An aspartate in a strongly acidic loop is the landmark of this site on a bacterial SMI1/KNR4 family protein. Our binder is an 87-residue miniprotein.

Target sequence: MKLLNAKELYDTFEYPESFQKVVELNLIDYDLWYLMSNEQVLTRIEGLKNRYPNRKLIPFARRDDSDDIACFEIGKADKVEIIHDFTGVGYEQRKEFETFWDWFKSAIDEMVEYNE

Starting binder: MEILSLTVEERGDELYGTLVFEVLGQRLTVPGVYRNGVVEVRSPDSRIVREFLAKQREHRREIRAAIREARELADEALKEAAKRRNQ

Computed backbone of the complex, before any changes:
């Protein structure tokens, strides 16, 4: 998977090194969560801009059994925010992880539990 | 899985799609919209999906794959409808 150019998304955004490492290792699909393709990111970011205009969210992972997405946000380093998309402004953020690795471990734990 | 119905309804400048499908005896509905040149397809109701996955633990991958396929089909249908409308 090839990462999008950060300037194509937002002038001040750079993907965290932890996320870049996961992509470099080709760790894409975790059964429930999976990393979004560039096309999926571009489509979803336009929708997020319209639905949550006061936020600068960068979606990077999704799942097919809900409208939840995992996002970075401008100014928040590698913090991951779980957005329950298509809800009203102020009700969209369901959970957050202090680092990308915290989210990644959670996603893998969920995968493991799903396959037990 | 089996597609039970696929409808597209025009509402002003927007198109609203609904795909109903069945997998392992469970009926699920995939909504979608074409608005401002963009198609966005949503998941089925997460409460229904969560309950269904809990009942069908040994078939969870099959169910997830069916949902992904249904969403792709809904996306394609809305894109095709939008294309025909703009001709």
């Amino acid at each position: 998977m090839k990462l999008l150019n950060a300037k194509e998304l937002y002038d001040t955004f750079e993907y965290p090194e932890s996320f870049q490492k996961v992509v470099e290792l080709n760790l894409i699909d975790y059964d429930l969560w999976y990393l979004m393709s560039n096309e999926q990111v571009l489509t979803r970011i336009e929708g997020l801009k319209n639905r949550y205009p006061n936020r600068k969210l960068i979606p990077f992972a999704r799942r097919d059994d809900s409208d939840d997405i995992a996002c970075f946000e401008i100014g928040k380093a590698d913090k991951v925010e779980i957005i329950h998309d298509f809800t009203g402004v102020g009700y969209e953020q369901r959970k957050e992880f202090e680092t990308f690795w915290d989210w990644f471990k959670s996603a893998i734990d969920e995968m493991v539990e799903y396959n037990e | 899985m089996e597609i039970l119905s696929l409808t597209v309804e025009e509402r002003g400048d927007e198109l609203y799609g609904t795909l109903v499908f069945e997998v392992l005896g469970q009926r699920l509905t995939v909504p979608g919209v074409y608005r401002n040149g963009v198609v966005e397809v949503r998941s089925p109701d997460s409460r229904i999906v969560r309950e269904f996955l809990a009942k069908q633990r040994e078939h969870r991958r099959e169910i997830r794959a069916a949902i992904r396929e249904a969403r792709e089909l809904a996306d394609e249908a809305l894109k095709e409808a939008a294309k025909r409308r703009n001709q």

That aspartate is target D64, and binder I67, R68 and R71 gather around it. All structures and binding effects here are predicted by computation, not measured. Each step makes replacements in the baseline, the best binder so far.

We begin with E40K+K79P, which is predicted to reduce target engagement sharply. Binder E40, on strand 4, pairs with target R51, while binder K79, in helix 2, only grazes target E39. The variant has no reliable docked structure. Lysine may repel R51, and proline may disturb the helix.

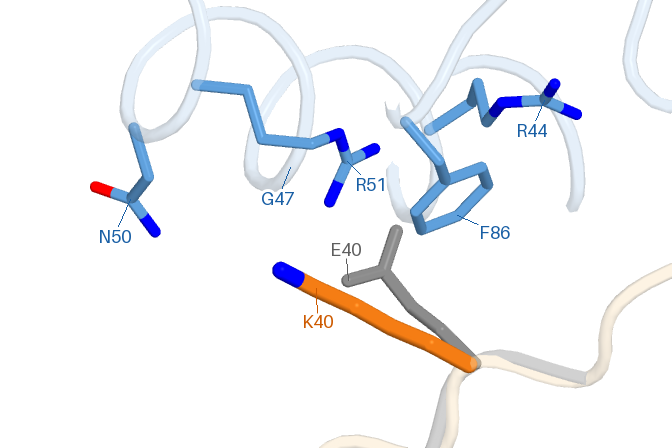
E40K near target R51 and F86, overlaid on the earlier pose, with the old side chain gray, the new one orange and target residues blue. These views use one predicted model apiece and draw its polar contacts as dashes; the description keeps to bonds found in a majority of the models.

With R42P+R60Y, the binder is expected to bind less tightly. On strand 4, proline keeps contact with target F86 but gives up the salt bridge to target D67. In helix 2, tyrosine trades a hydrogen bond to the target's Y114 backbone for one to its D31 backbone. Either replacement could be responsible.

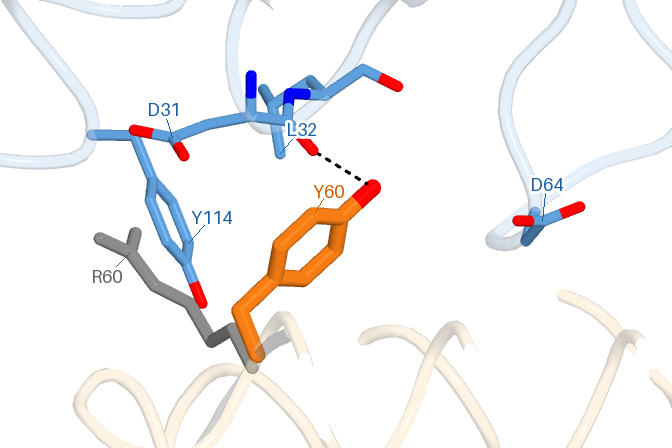
R60Y among target D31, L32 and Y114, with the old binder overlaid on the new pose.

Benchmarked against the baseline, P44E ranks far lower for predicted binding. The binder's loop proline only brushes target D64, yet without it no dependable pose emerges. Proline may shape the loop, or glutamate may be repelled by the target's aspartates.

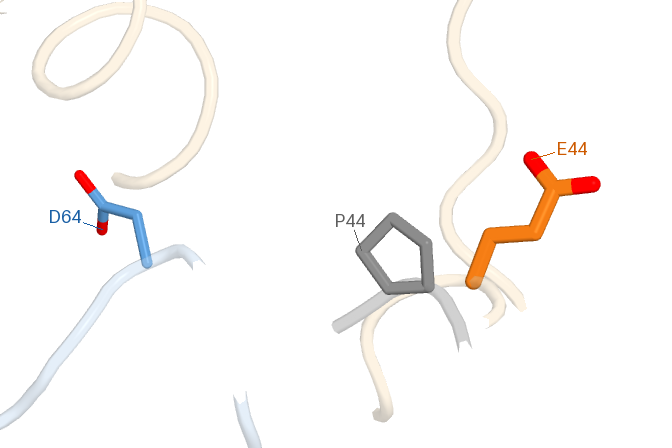
P44E beside target D64.

The R60D+R68L complex is modelled as much weaker than the baseline, and its geometry is uncertain. In helix 2, binder R60 holds target Y114, while R68 lies against target Y34 and pairs with D64. Leucine cannot supply that charge, but this step cannot separate the replacements.

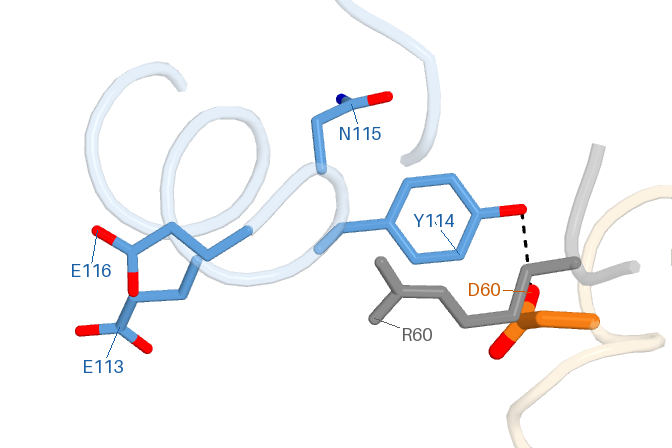
R60D near target Y114 and N115.

For S43M, the prediction is enhanced affinity. The binder's loop serine touches target S66 and hydrogen-bonds to D67. Methionine keeps the backbone bond to D67 and stretches along the target from D64 to D67. A long, uncharged side chain probably covers more of this loop without repulsion. S43M enters the baseline.

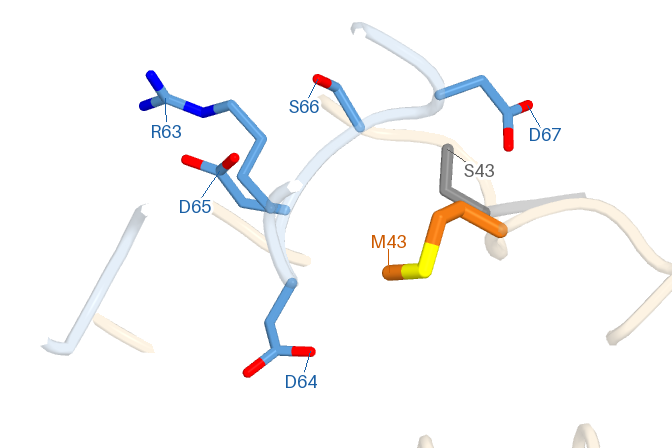
S43M along target D64, D65, S66 and D67.

The effect of L53N+R60I on predicted engagement is a large reduction. Binder position 53, in helix 1, gains a backbone hydrogen bond to target Y114, while isoleucine at 60 keeps only packing contacts. Binder R64 also loses its salt bridge to target D31, which may contribute.

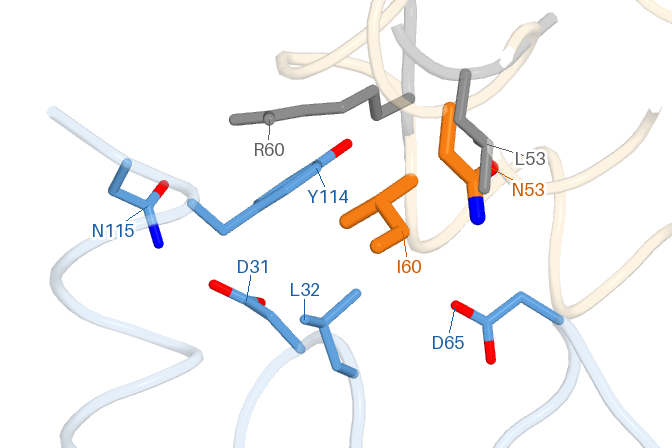
L53N+R60I near target D31, L32, D65 and Y114.

With P31R, the binder is expected to bind about as tightly. Neither residue at this strand 3 position makes lasting contact with the target, consistent with the small effect. The baseline keeps proline.

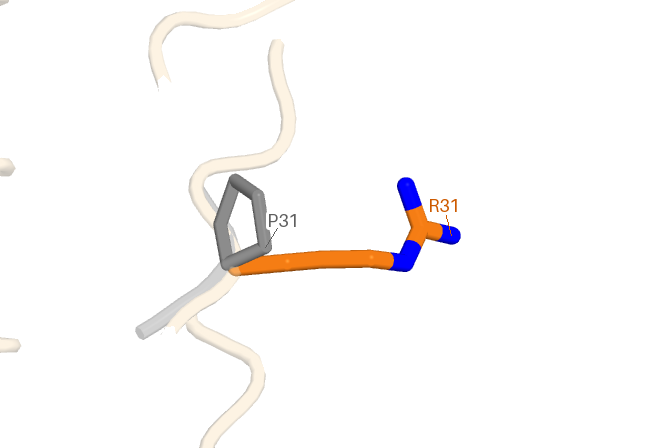
P31R, with no target residue close enough to draw.

Against the baseline, V49N+R60N ranks lower for predicted binding. Asparagine at 49, in helix 1, still rests on target D65 and adds a hydrogen bond to the D64 backbone. Asparagine at 60 bonds to target D31 and Y114. Again binder R64 loses its pairing with D31, perhaps outweighing these gains.

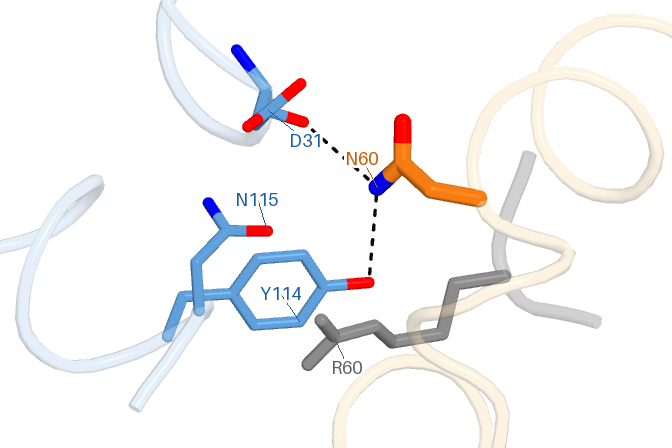
R60N beside target D31 and Y114.

The E40D+E58P complex is predicted to be tighter than the baseline. Aspartate on strand 4 pairs with target R44 as well as R51, and binder V39 gains a backbone hydrogen bond to R44. Loop position 58 has no persistent contact before or after. The shorter acid may fit the arginines better, though proline could help by stiffening the loop. Both are carried forward.

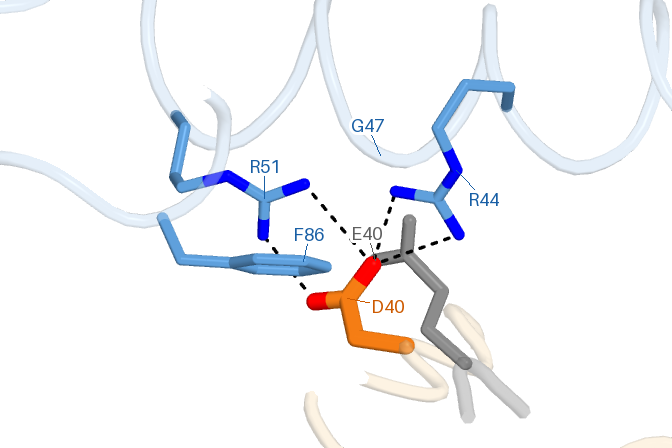
E40D with target R44, R51 and F86.

K79Y is predicted to be strongly affinity-reducing. In the current baseline, binder K79 hydrogen-bonds to target T43, whereas tyrosine finds no stable partner. The bond from binder E72 to target Q40 also disappears, suggesting that lysine helps anchor this end of helix 2.

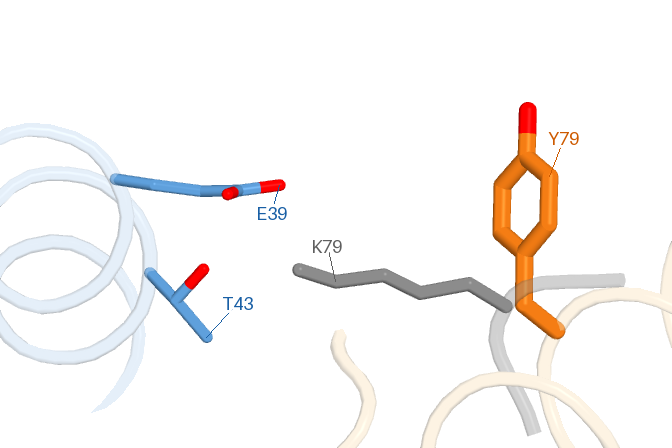
K79Y near target E39 and T43.

For D40Y, predicted engagement falls far below the baseline. The ring lies against target R51 and F86, but the salt bridges to R44 and R51 are gone. Packing seems a poor substitute for negative charge here.

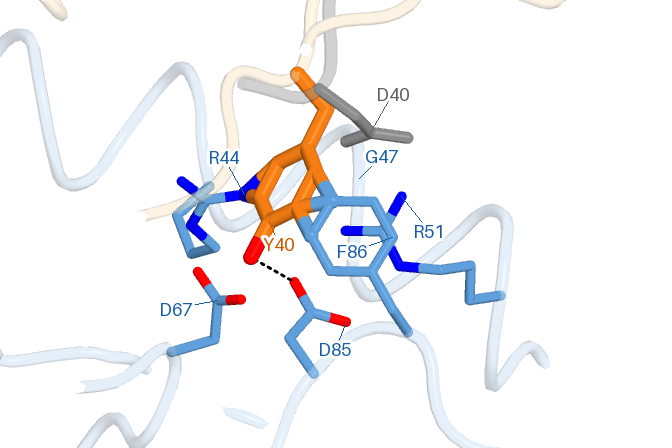
D40Y among target R44, R51 and F86.

With R42E+R60Y, binding is expected to be much weaker. Binder position 42 still touches target F86, but now brings a negative charge near target D67. Tyrosine at 60 again contacts target D31, L32 and Y114. Repulsion is a plausible cause, although the tyrosine may share the blame.

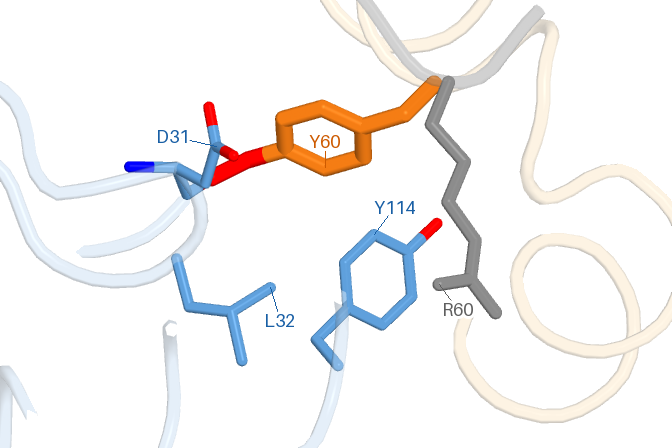
R60Y beside target D31, L32 and Y114.

Compared with the baseline, R60S+R64E ranks far lower for predicted binding. Serine touches target Y114 without the hydrogen bond. Binder R64, in helix 2, forms salt bridges with target D29, D31 and D64, while glutamate puts like charge beside D31 and D64. That reversal is the likelier problem.

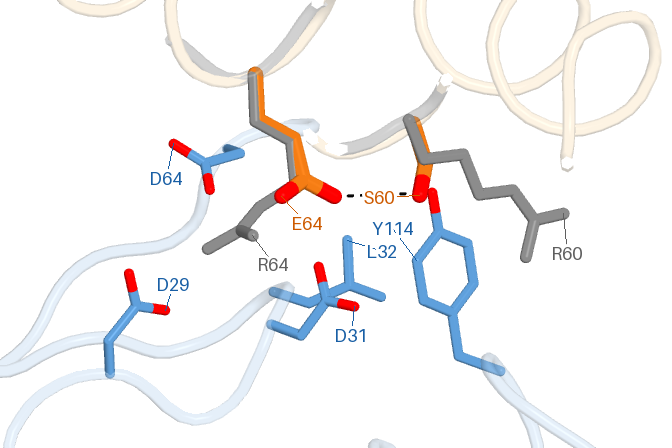
R60S+R64E near target D29, D31, D64 and Y114.

The V49T+L53F complex is computed to be much weaker than the baseline. In helix 1, threonine keeps valine's contact with target D65, and phenylalanine reaches target D64, D65 and Y114, where leucine hardly engages. Its bulk may shift the binder, since binder M43 leaves D65 and V39 loses its bond to target R44.

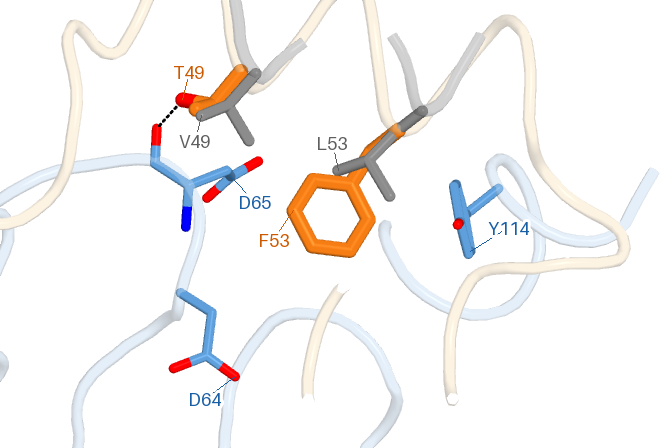
V49T+L53F against target D64, D65 and Y114.

For R50Y, the prediction is a large loss of affinity. Binder R50, in helix 1, forms a salt bridge and a hydrogen bond with target D65. Tyrosine gives up both while reaching target Y114, which apparently does not compensate.

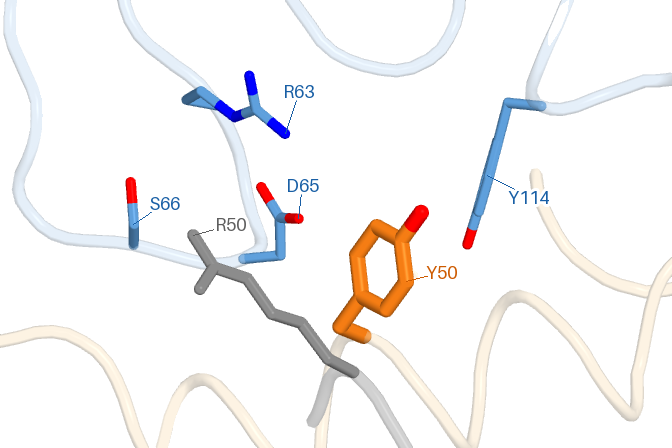
R50Y near target D65 and Y114.

G37K leaves predicted engagement comparable to the baseline. Neither glycine nor lysine in this binder loop keeps contact with the target, so the added charge probably has no partner. Glycine stays.

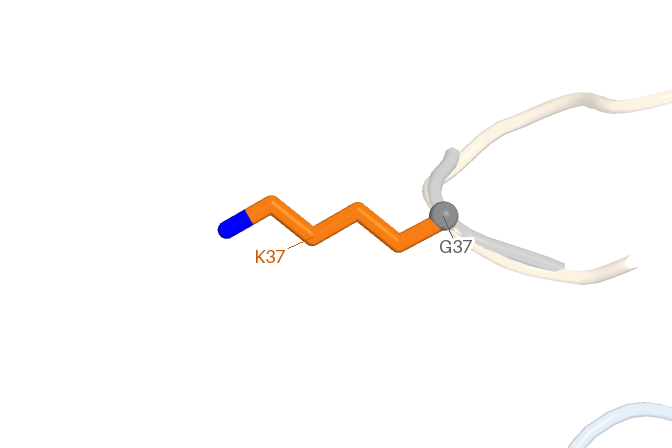
G37K, with no target residue within drawing range.

With R68Y+R71P, the binder is expected to bind far less tightly. Binder R68 pairs with target D29 and D64, and R71 bonds to the target's R63 backbone. The variant settles into no trustworthy pose, perhaps through lost charge, a proline within helix 2, or both.

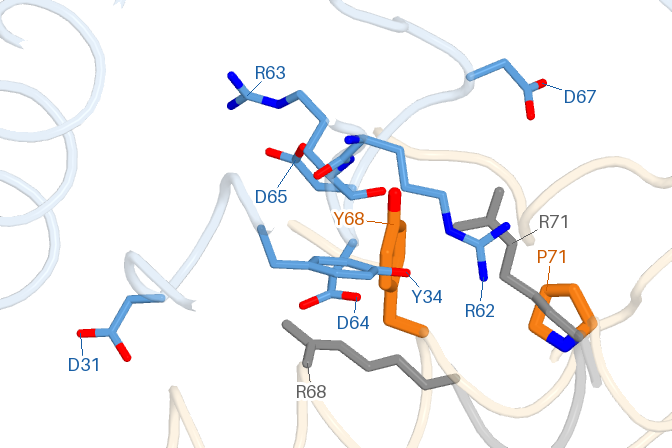
R68Y+R71P near target Y34, R63 and D64, overlaid on the earlier pose.

Set against the baseline, M43R+R68W ranks far lower for predicted binding, again without a reliable pose. It removes both the methionine lying along the target's acidic loop and the arginine pairing with target D29 and D64. Every variant lacking R68 fares this way, but each carries another replacement too.

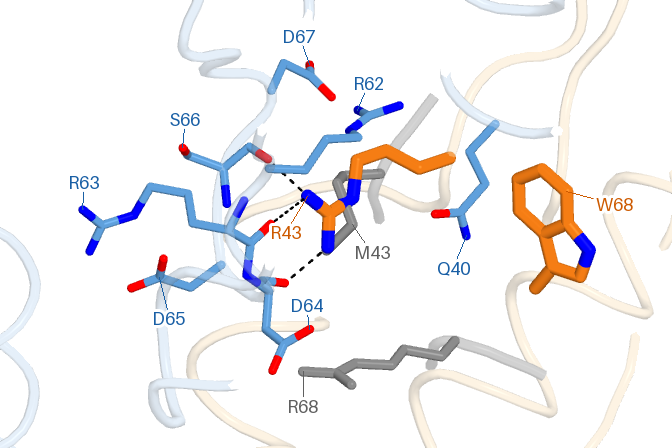
M43R+R68W beside the target loop from R62 to D67.

The P31R+R60D complex is predicted to be tighter than the baseline. Binder position 31 still has no lasting contact. Aspartate at 60 hydrogen-bonds to target Y114, binder R57 takes over the bond to that residue's backbone, and binder R61 gains a salt bridge to target D31. Since P31R alone was neutral on an earlier baseline, R60D is the likelier contributor, and the poor result of R60D+R68L may reflect the loss of R68. Both replacements are kept.

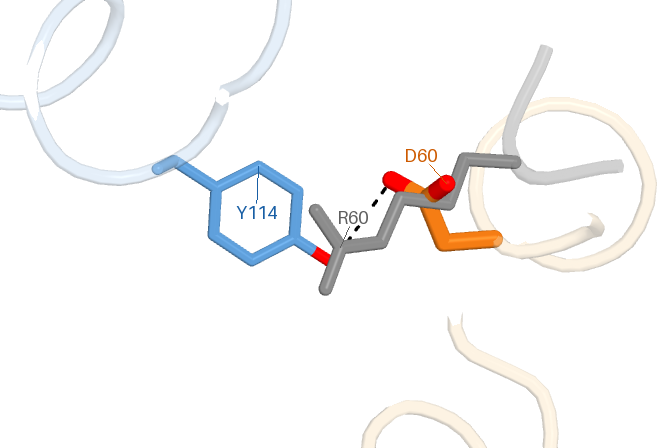
R60D beside target Y114.

The best design overall carries P31R+E40D+S43M+E58P+R60D. It ranks far above the start for predicted binding, and its interface is modelled with confidence.

Final binder: MEILSLTVEERGDELYGTLVFEVLGQRLTVRGVYRNGVVDVRMPDSRIVREFLAKQRPHDREIRAAIREARELADEALKEAAKRRNQ

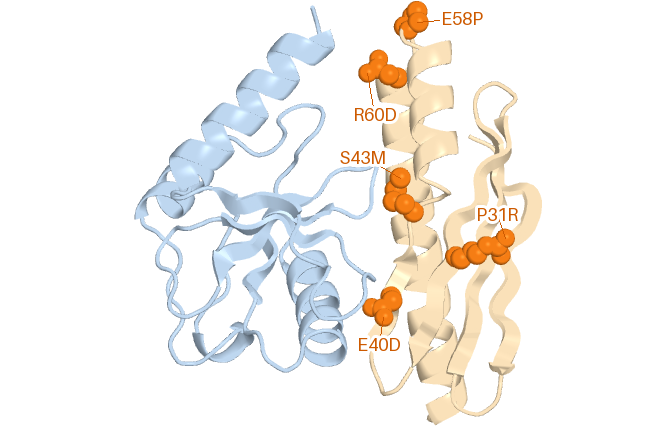
The final complex, with the target pale blue, the binder pale orange and side chains that differ from the start as orange spheres.

What does this target want? The predictions favor charges matched to each patch. Binder arginines at 61, 64, 68 and 71 face the acidic surface formed by target D29, D31 and D64. Binder position 40 needs an acid for target R44 and R51, with aspartate in the best design. Methionine at 43 covers the target's acidic loop, and lysine at 79 reaches target E39 and T43. Aspartate at 60, alongside binder R57, suits target Y114. Binder R50 is worth keeping too, although its contacts with target D65 fade in the final model.

The predictions argue against aromatic rings at binder positions 40, 50 and 79, and against glutamate in place of P44. With less certainty, because the replacements come in pairs, they also disfavor acids at 42 and 64, bulk at 53, prolines within helix 2 and any loss of R68.